Editing a Minibinder Against NrdI

NrdI is a flavodoxin-like protein associated with bacterial ribonucleotide reductase. The site addressed here spans several loops and neighbouring helices, with a positively charged patch and several aromatic side chains.

Target sequence: MKIVYFSLTGQTRRFVKKLDLDSYEVTETNPFYRIEEDYVVVAPTYDIEVTELINDFIEYSDNQMHLKGVAGGGNLNFANLFVFTAKDLAKKYNVPMLFAFEFSGTDLDVINFKKEVDKLEHNKNS

Starting binder, a helical protein of 93 residues: SEEEYRRKAERFKRSGNPYLREIGEQMEHYLELLAKNDERSIRIAVDDIRRLVRAGDFDTAFVVVELLKIKGQDPEDVEKLKDEIDQGINEAQ

Predicted complex (target, then binder):
Amino acid sequence: MKIVYFSLTGQTRRFVKKLDLDSYEVTETNPFYRIEEDYVVVAPTYDIEVTELINDFIEYSDNQMHLKGVAGGGNLNFANLFVFTAKDLAKKYNVPMLFAFEFSGTDLDVINFKKEVDKLEHNKNS
Amino acid sequence: SEEEYRRKAERFKRSGNPYLREIGEQMEHYLELLAKNDERSIRIAVDDIRRLVRAGDFDTAFVVVELLKIKGQDPEDVEKLKDEIDQGINEAQ
């Protein structure tokens, strides 16, 4: 399972670095890349006026068929806005919302996210 | 780049999302603080990171660390500051 992400302030990049999993960072210069393996998306909180890069990636070629879930980062002080971007992506592409974390995540967040990814891989194999 | 960072700050400040607006305001503030990129402004920014971590403002702490990286600070020093933020996040749990 590959981790596809983008980062606005470096926090999502830091979380993904701590996972130590195979990953692909979506940037302004590389969204049109065909992925050949199953992946999950990790997204920070953003709105459509900031970026559509992850939508461009998911909709490029046959990438959407490999998308298995979404996770989101945010800040609980923004309550009803917490991880809304990841929730919207999960709804738009009809995939599960796997996990939510604050900032760059705790060590426990890293452990628990890996467990959620493992569940997806076991379900796929069953 | 610094110019890409500044454009991102301006976009965030115009967002309908108050979370993104606050991040944008902090990005702009630290761009002004670090405009000279001199030893004093860097020391103030590093002290601010530590104060922000103690206060639990991890969003702003990351804003400052990323700007220090863009301003050309030693990658090992930037990594150590990110480690300090990580420790603060774990302790706040």
């Amino acid at each position: 399972m590959k981790i596809v992400y983008f980062s606005l302030t470096g926090q999502t990049r830091r979380f993904v670095k701590k996972l130590d999993l195979d990953s692909y960072e979506v940037t302004e210069t590389n969204p049109f890349y065909r992925i050949e393996e199953d992946y999950v998306v990790v997204a920070p909180t953003y709105d459509i006026e900031v970026t559509e890069l992850i939508n461009d990636f998911i909709e490029y070629s046959d990438n959407q068929m490999h998308l298995k879930g979404v996770a989101g980062g945010g800040n609980l002080n923004f309550a009803n806005l917490f991880v809304f971007t990841a929730k919207d992506l999960a709804k738009k592409y009809n995939v599960p919302m796997l996990f939510a974390f604050e900032f760059s995540g705790t060590d426990l967040d890293v452990i628990n996210f890996k467990k959620e990814v493992d569940k997806l891989e076991h379900n796929k194999n069953s | 780049s610094e110019e890409e960072y500044r454009r991102k700050a301006e976009r965030f400040k115009r967002s309908g999302n108050p979370y993104l607006r606050e991040i944008g305001e902090q990005m702009e503030h630290y761009l002004e603080l670090l405009a000279k990129n001199d030893e004093r402004s860097i020391r103030i920014a590093v002290d601010d990171i530590r104060r922000l971590v103690r206060a639990g403002d991890f969003d702003t702490a990351f804003v400052v660390v990323e700007l220090l990286k863009i301003k050309g600070q030693d990658p090992e020093d930037v990594e150590k500051l990110k480690d300090e933020i990580d420790q603060g996040i774990n302790e706040a749990q």

All structures and binding effects described here were computed, not measured. At each step a script edited the reference, meaning the best design so far, beginning with the starting binder.

1. Computationally, the binder carrying N90E bound less well than the reference and was set aside. Binder N90, in helix 5, had hydrogen-bonded to both the backbone and side chain of target D107. Glutamate kept only the backbone bond and brought its negative charge beside the aspartate, probably a poor exchange.

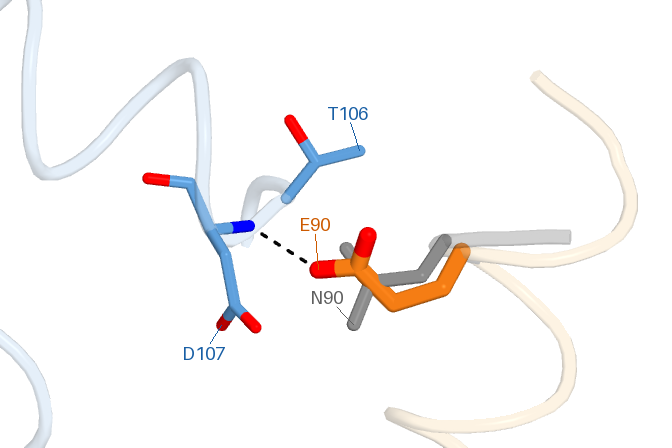
N90E beside target T106 and D107, with the old side chain gray, the new one orange and target residues blue. Here and below, any dashes link polar atoms that lie close in one sampled model; the discussion ignores those that don't recur across predictions.

2. The binder with Y19T+L20T was predicted to match the reference, which was retained. In helix 2, tyrosine had rested against target T45, N75 and F78, and leucine against target Y46. Binder T19 hardly reached the target, but T20 hydrogen-bonded to target D47, and binder F12 and N17 gained contacts that may have offset the losses.

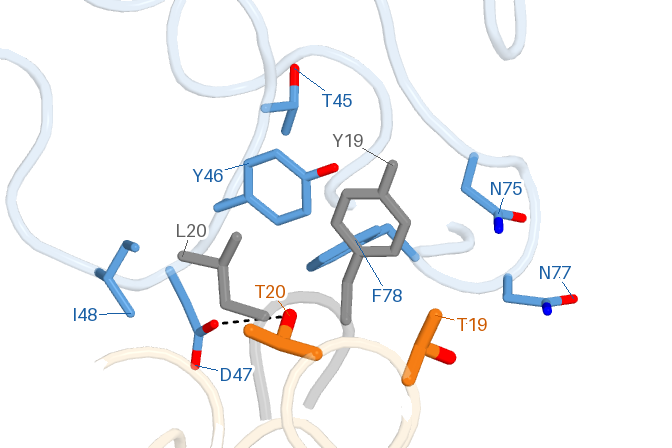
Y19T+L20T near target T45, Y46, D47, N75 and F78.

3. Under S15R, predicted binding was worse, and the edit was dropped. The binder's loop serine had only grazed target D47. Arginine might seem a natural partner for that acid, but it formed no lasting contact with the target. The contacts do not explain the decline.

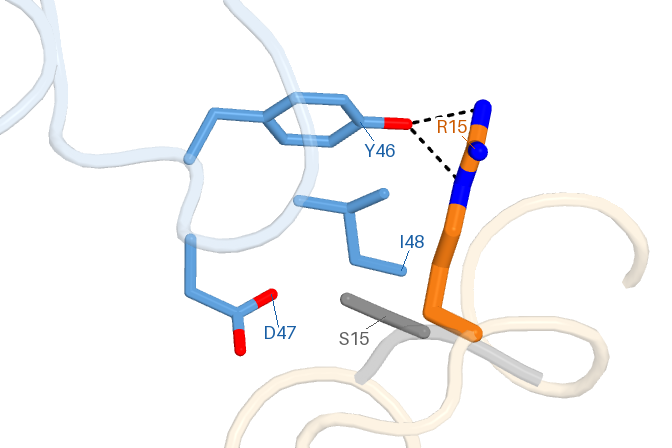
S15R near target Y46, D47 and I48.

4. Computationally, the binder carrying K82L compared favorably with the reference and replaced it. Both side chains lay against target R14 from helix 5. Leucine kept that contact without placing a positive charge beside the arginine, which plausibly relieved repulsion. Binder K8 and F12 also gained contacts around target L8, T9 and Y46.

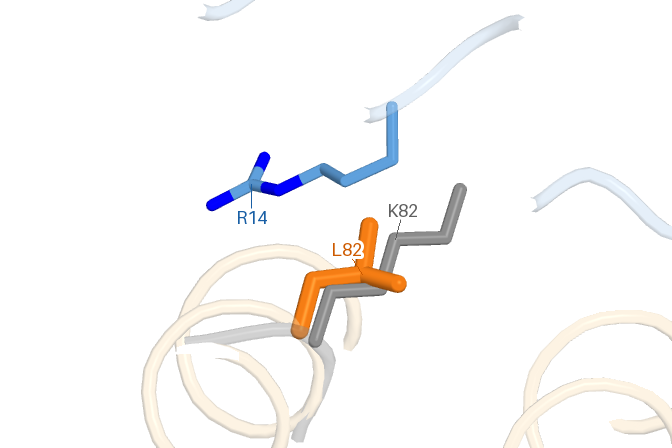
K82L beside target R14.

5. The binder with E79M+I89H was predicted to fall far short of the reference and was discarded. In helix 5, methionine gave up the salt bridges from binder E79 to target R14 and K17. Histidine widened the contact at position 89 from target T106 to E102, F103 and G105 as well. Lost charge pairing is a plausible cause, though neither edit was tested alone.

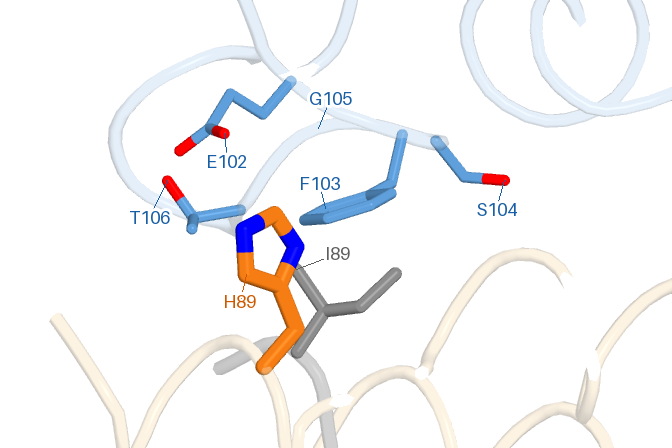
I89H beside target E102, F103, G105 and T106.

6. Under N90I, predicted binding was much worse, and the edit was rejected. The complex could not be modelled reliably, so its new contacts are unknown. Isoleucine's side chain cannot make asparagine's hydrogen bonds to target D107. Together with step 1, this suggested that binder position 90 suits a neutral hydrogen-bond donor.

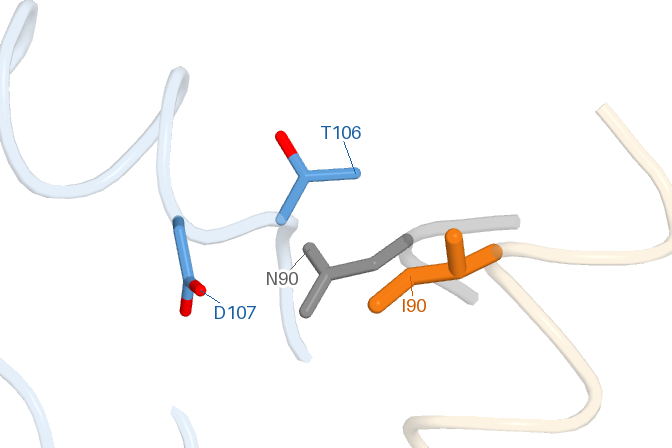
N90I near target T106 and D107.

7. Computationally, the binder carrying L20M bound comparably to the reference, so leucine stayed. Methionine preserved the helix 2 contact with target Y46 and extended to target F78. A flexible, nonpolar side chain can fit between aromatic rings, but the extra reach brought no clear benefit.

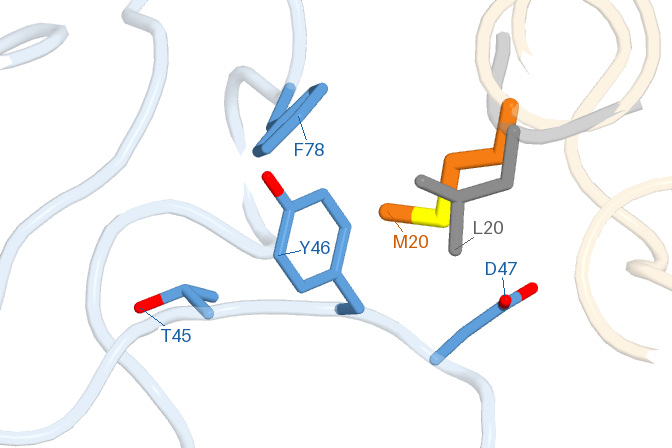
L20M beside target Y46 and F78.

8. The binder with D86E was predicted to underperform the reference by a wide margin and was not kept. Both acids formed salt bridges from helix 5 to target R14 and K18, so the contacts do not account for the loss. The longer side chain may have fitted less comfortably, a reminder that conserving charge need not conserve fit.

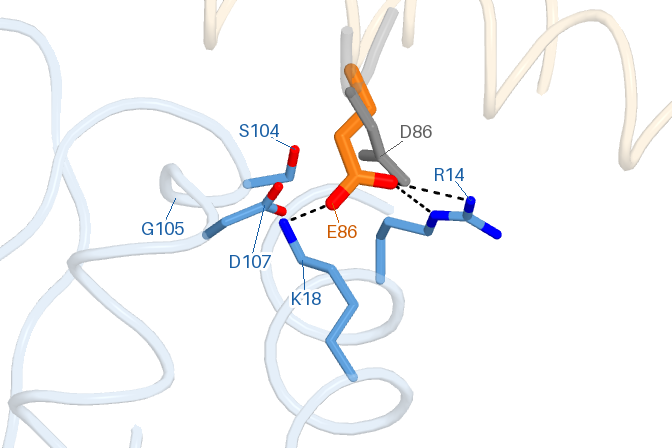
D86E beside target R14 and K18.

9. Under F58Q+E66I, predicted binding was much worse, and both helix 4 edits were dropped. Glutamine still touched target F103, but without an aromatic ring to lay against it. Isoleucine lost the salt bridge from binder E66 to target R13 and only brushed target T9. Either change, or both, could have been responsible.

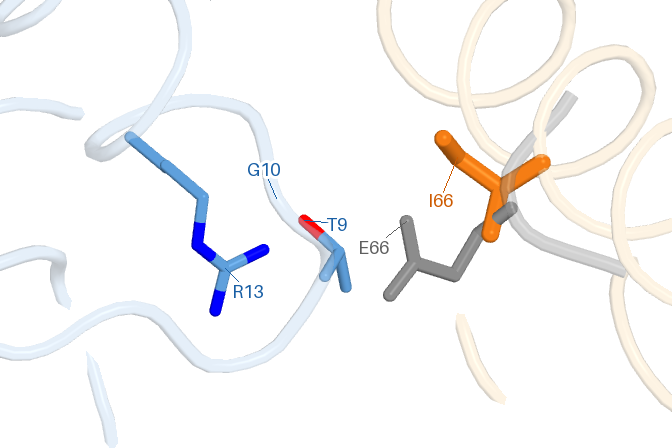
E66I near target T9, G10 and R13.

10. Computationally, the binder carrying L20V bound about as well as the reference, which stayed in place. The shorter valine still reached target Y46, although binder Y19 lost a hydrogen bond to target N75. With steps 2 and 7, this suggested that binder position 20 tolerates varied side chains.

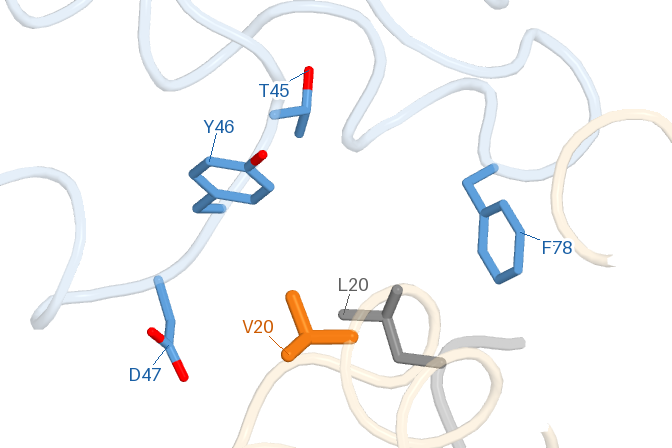
L20V near target T45, Y46, D47 and F78.

11. The binder with F62L+E79L was predicted to trail the reference badly and was discarded. Binder F62, in helix 4, had nestled against target G10, Q11, R14 and S104, while binder E79 paired with target R14 and K17. No trustworthy bound arrangement emerged for the variant. Shrinking the ring to leucine and removing the charge could each have hurt.

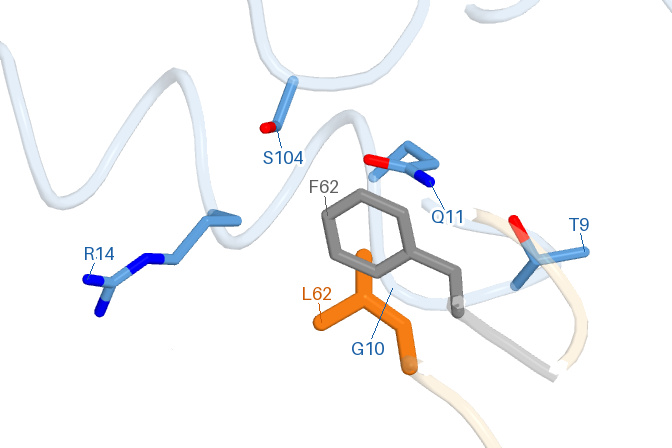
F62L near target G10, Q11, R14 and S104.

12. Under Y5F+N17F, predicted binding was better, and both edits entered the reference. Binder position 5, in helix 1, made no persistent target contact before or after. At loop position 17, asparagine had only skimmed target F78, whereas phenylalanine settled against target D47, L81 and F84. Covering this largely hydrophobic patch is the likelier explanation, though the edits were never separated.

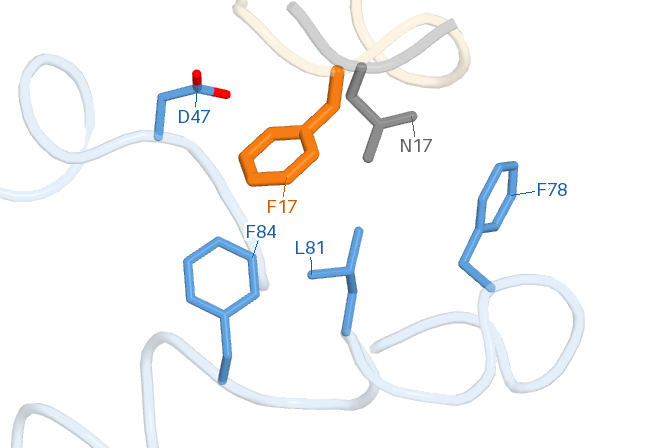
N17F beside target D47, F78, L81 and F84.

13. Computationally, the binder carrying Q93I bound on a par with the reference and was not adopted. The binder's terminal glutamine had touched target T106, and isoleucine added target E102 and F103. Binder I89 meanwhile lost its contact with target F103, so one side chain may simply have displaced another.

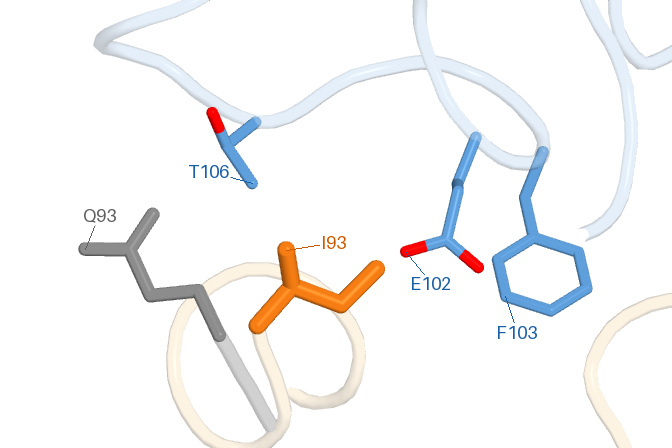
Q93I beside target E102, F103 and T106.

14. The binder with D59F was predicted to underperform the reference severely and was rejected. Binder D59, in helix 4, had hydrogen-bonded to target Q11 and N75 while touching F103. Phenylalanine lay against target T9, Q11 and Y46 instead. That nonpolar contact apparently could not replace the bonds to the target's amides.

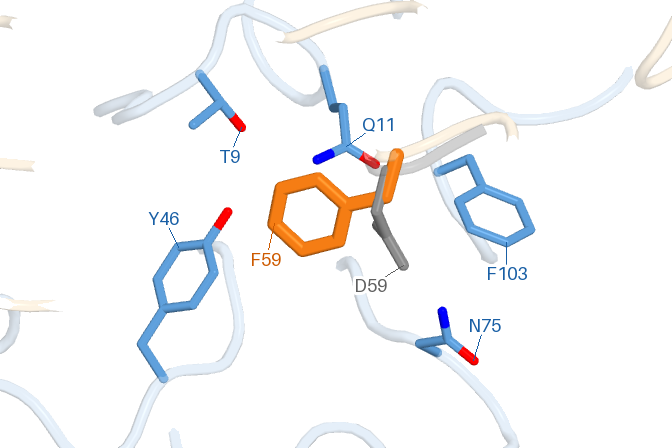
D59F among target T9, Q11, Y46, N75 and F103.

15. Under D59Y+L82Y, predicted binding was worse, and neither edit was kept. Binder Y59 hydrogen-bonded to target Y46 but lacked aspartate's bonds to target Q11 and N75. Binder Y82 leaned on target R14, as leucine had. Step 14 makes position 59 the likelier cause, but the effect of L82Y remained unresolved.

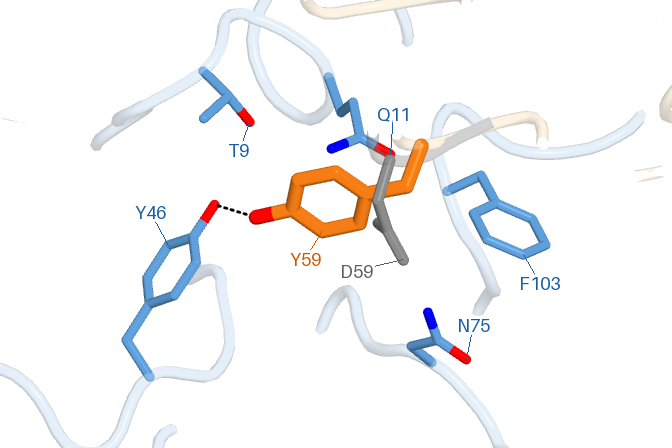
D59Y among target T9, Q11, Y46, N75 and F103.

16. Computationally, the binder carrying D59E compared unfavorably with the reference, so aspartate stayed. Glutamate retained the charge, the hydrogen bond to target N75 and the contact with target F103, but lost the bond to target Q11. Every replacement tried here lost that bond, suggesting that aspartate's short reach suited the spacing of the amides.

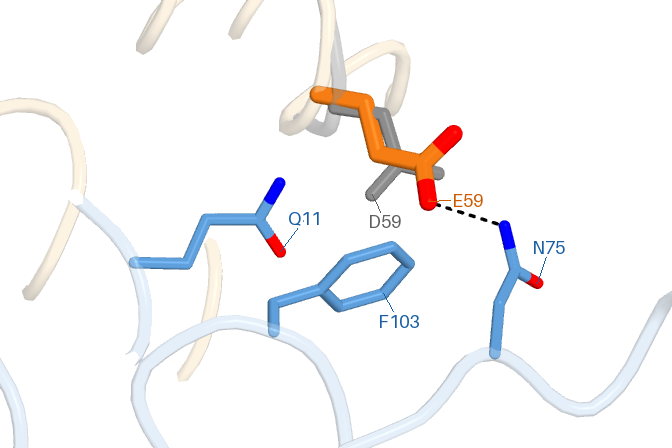
D59E beside target Q11, N75 and F103.

17. The binder with F12M was predicted to outbind the reference and replaced it. In helix 1, phenylalanine had touched target L8, T9 and Y46, while methionine touched only L8 and Y46. The contacts alone do not explain the gain, although a flexible side chain may have settled more easily between them.

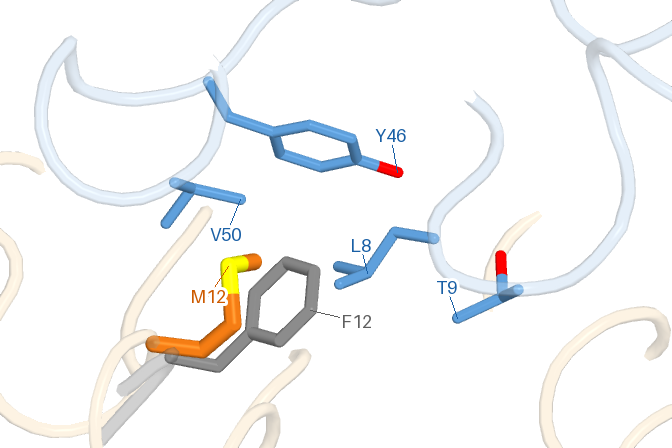
F12M near target L8, T9, Y46 and V50.

The best design overall carried Y5F+F12M+N17F+K82L. It was predicted to bind far better than the starting binder, with a confidently modelled interface.

Final sequence: SEEEFRRKAERMKRSGFPYLREIGEQMEHYLELLAKNDERSIRIAVDDIRRLVRAGDFDTAFVVVELLKIKGQDPEDVEKLLDEIDQGINEAQ

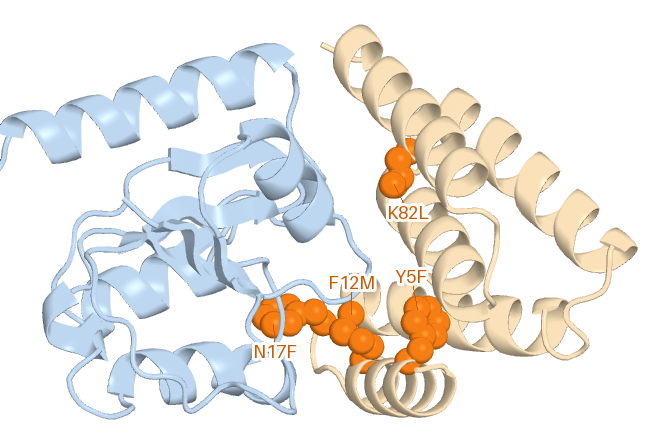
The final complex, with the target pale blue, the binder pale orange and side chains that differ from the start as orange spheres.

For this target, the predictions favor short polar side chains where the spacing appears tight: binder D59 for target Q11 and N75, binder D86 for target R14 and K18, and binder N90 for target D107. Every replacement tried at these positions lowered predicted binding, even aspartate to glutamate.

Along the target's positive patch, they favor leucine over lysine at binder position 82. They also support keeping binder E66 opposite target R13, E79 opposite target R14 and K17, F58 against target F103, and F62 beside target G10 and Q11, although those residues were only changed in paired edits.

On the hydrophobic surfaces, they favor binder M12 against target L8 and Y46, and probably binder F17 against target F78 and F84. Binder positions 20 and 93 appeared tolerant. The predictions argue against a positive charge beside target R14, an acid facing target D107, arginine at binder position 15, and trading well-placed hydrogen bonds for hydrophobic bulk.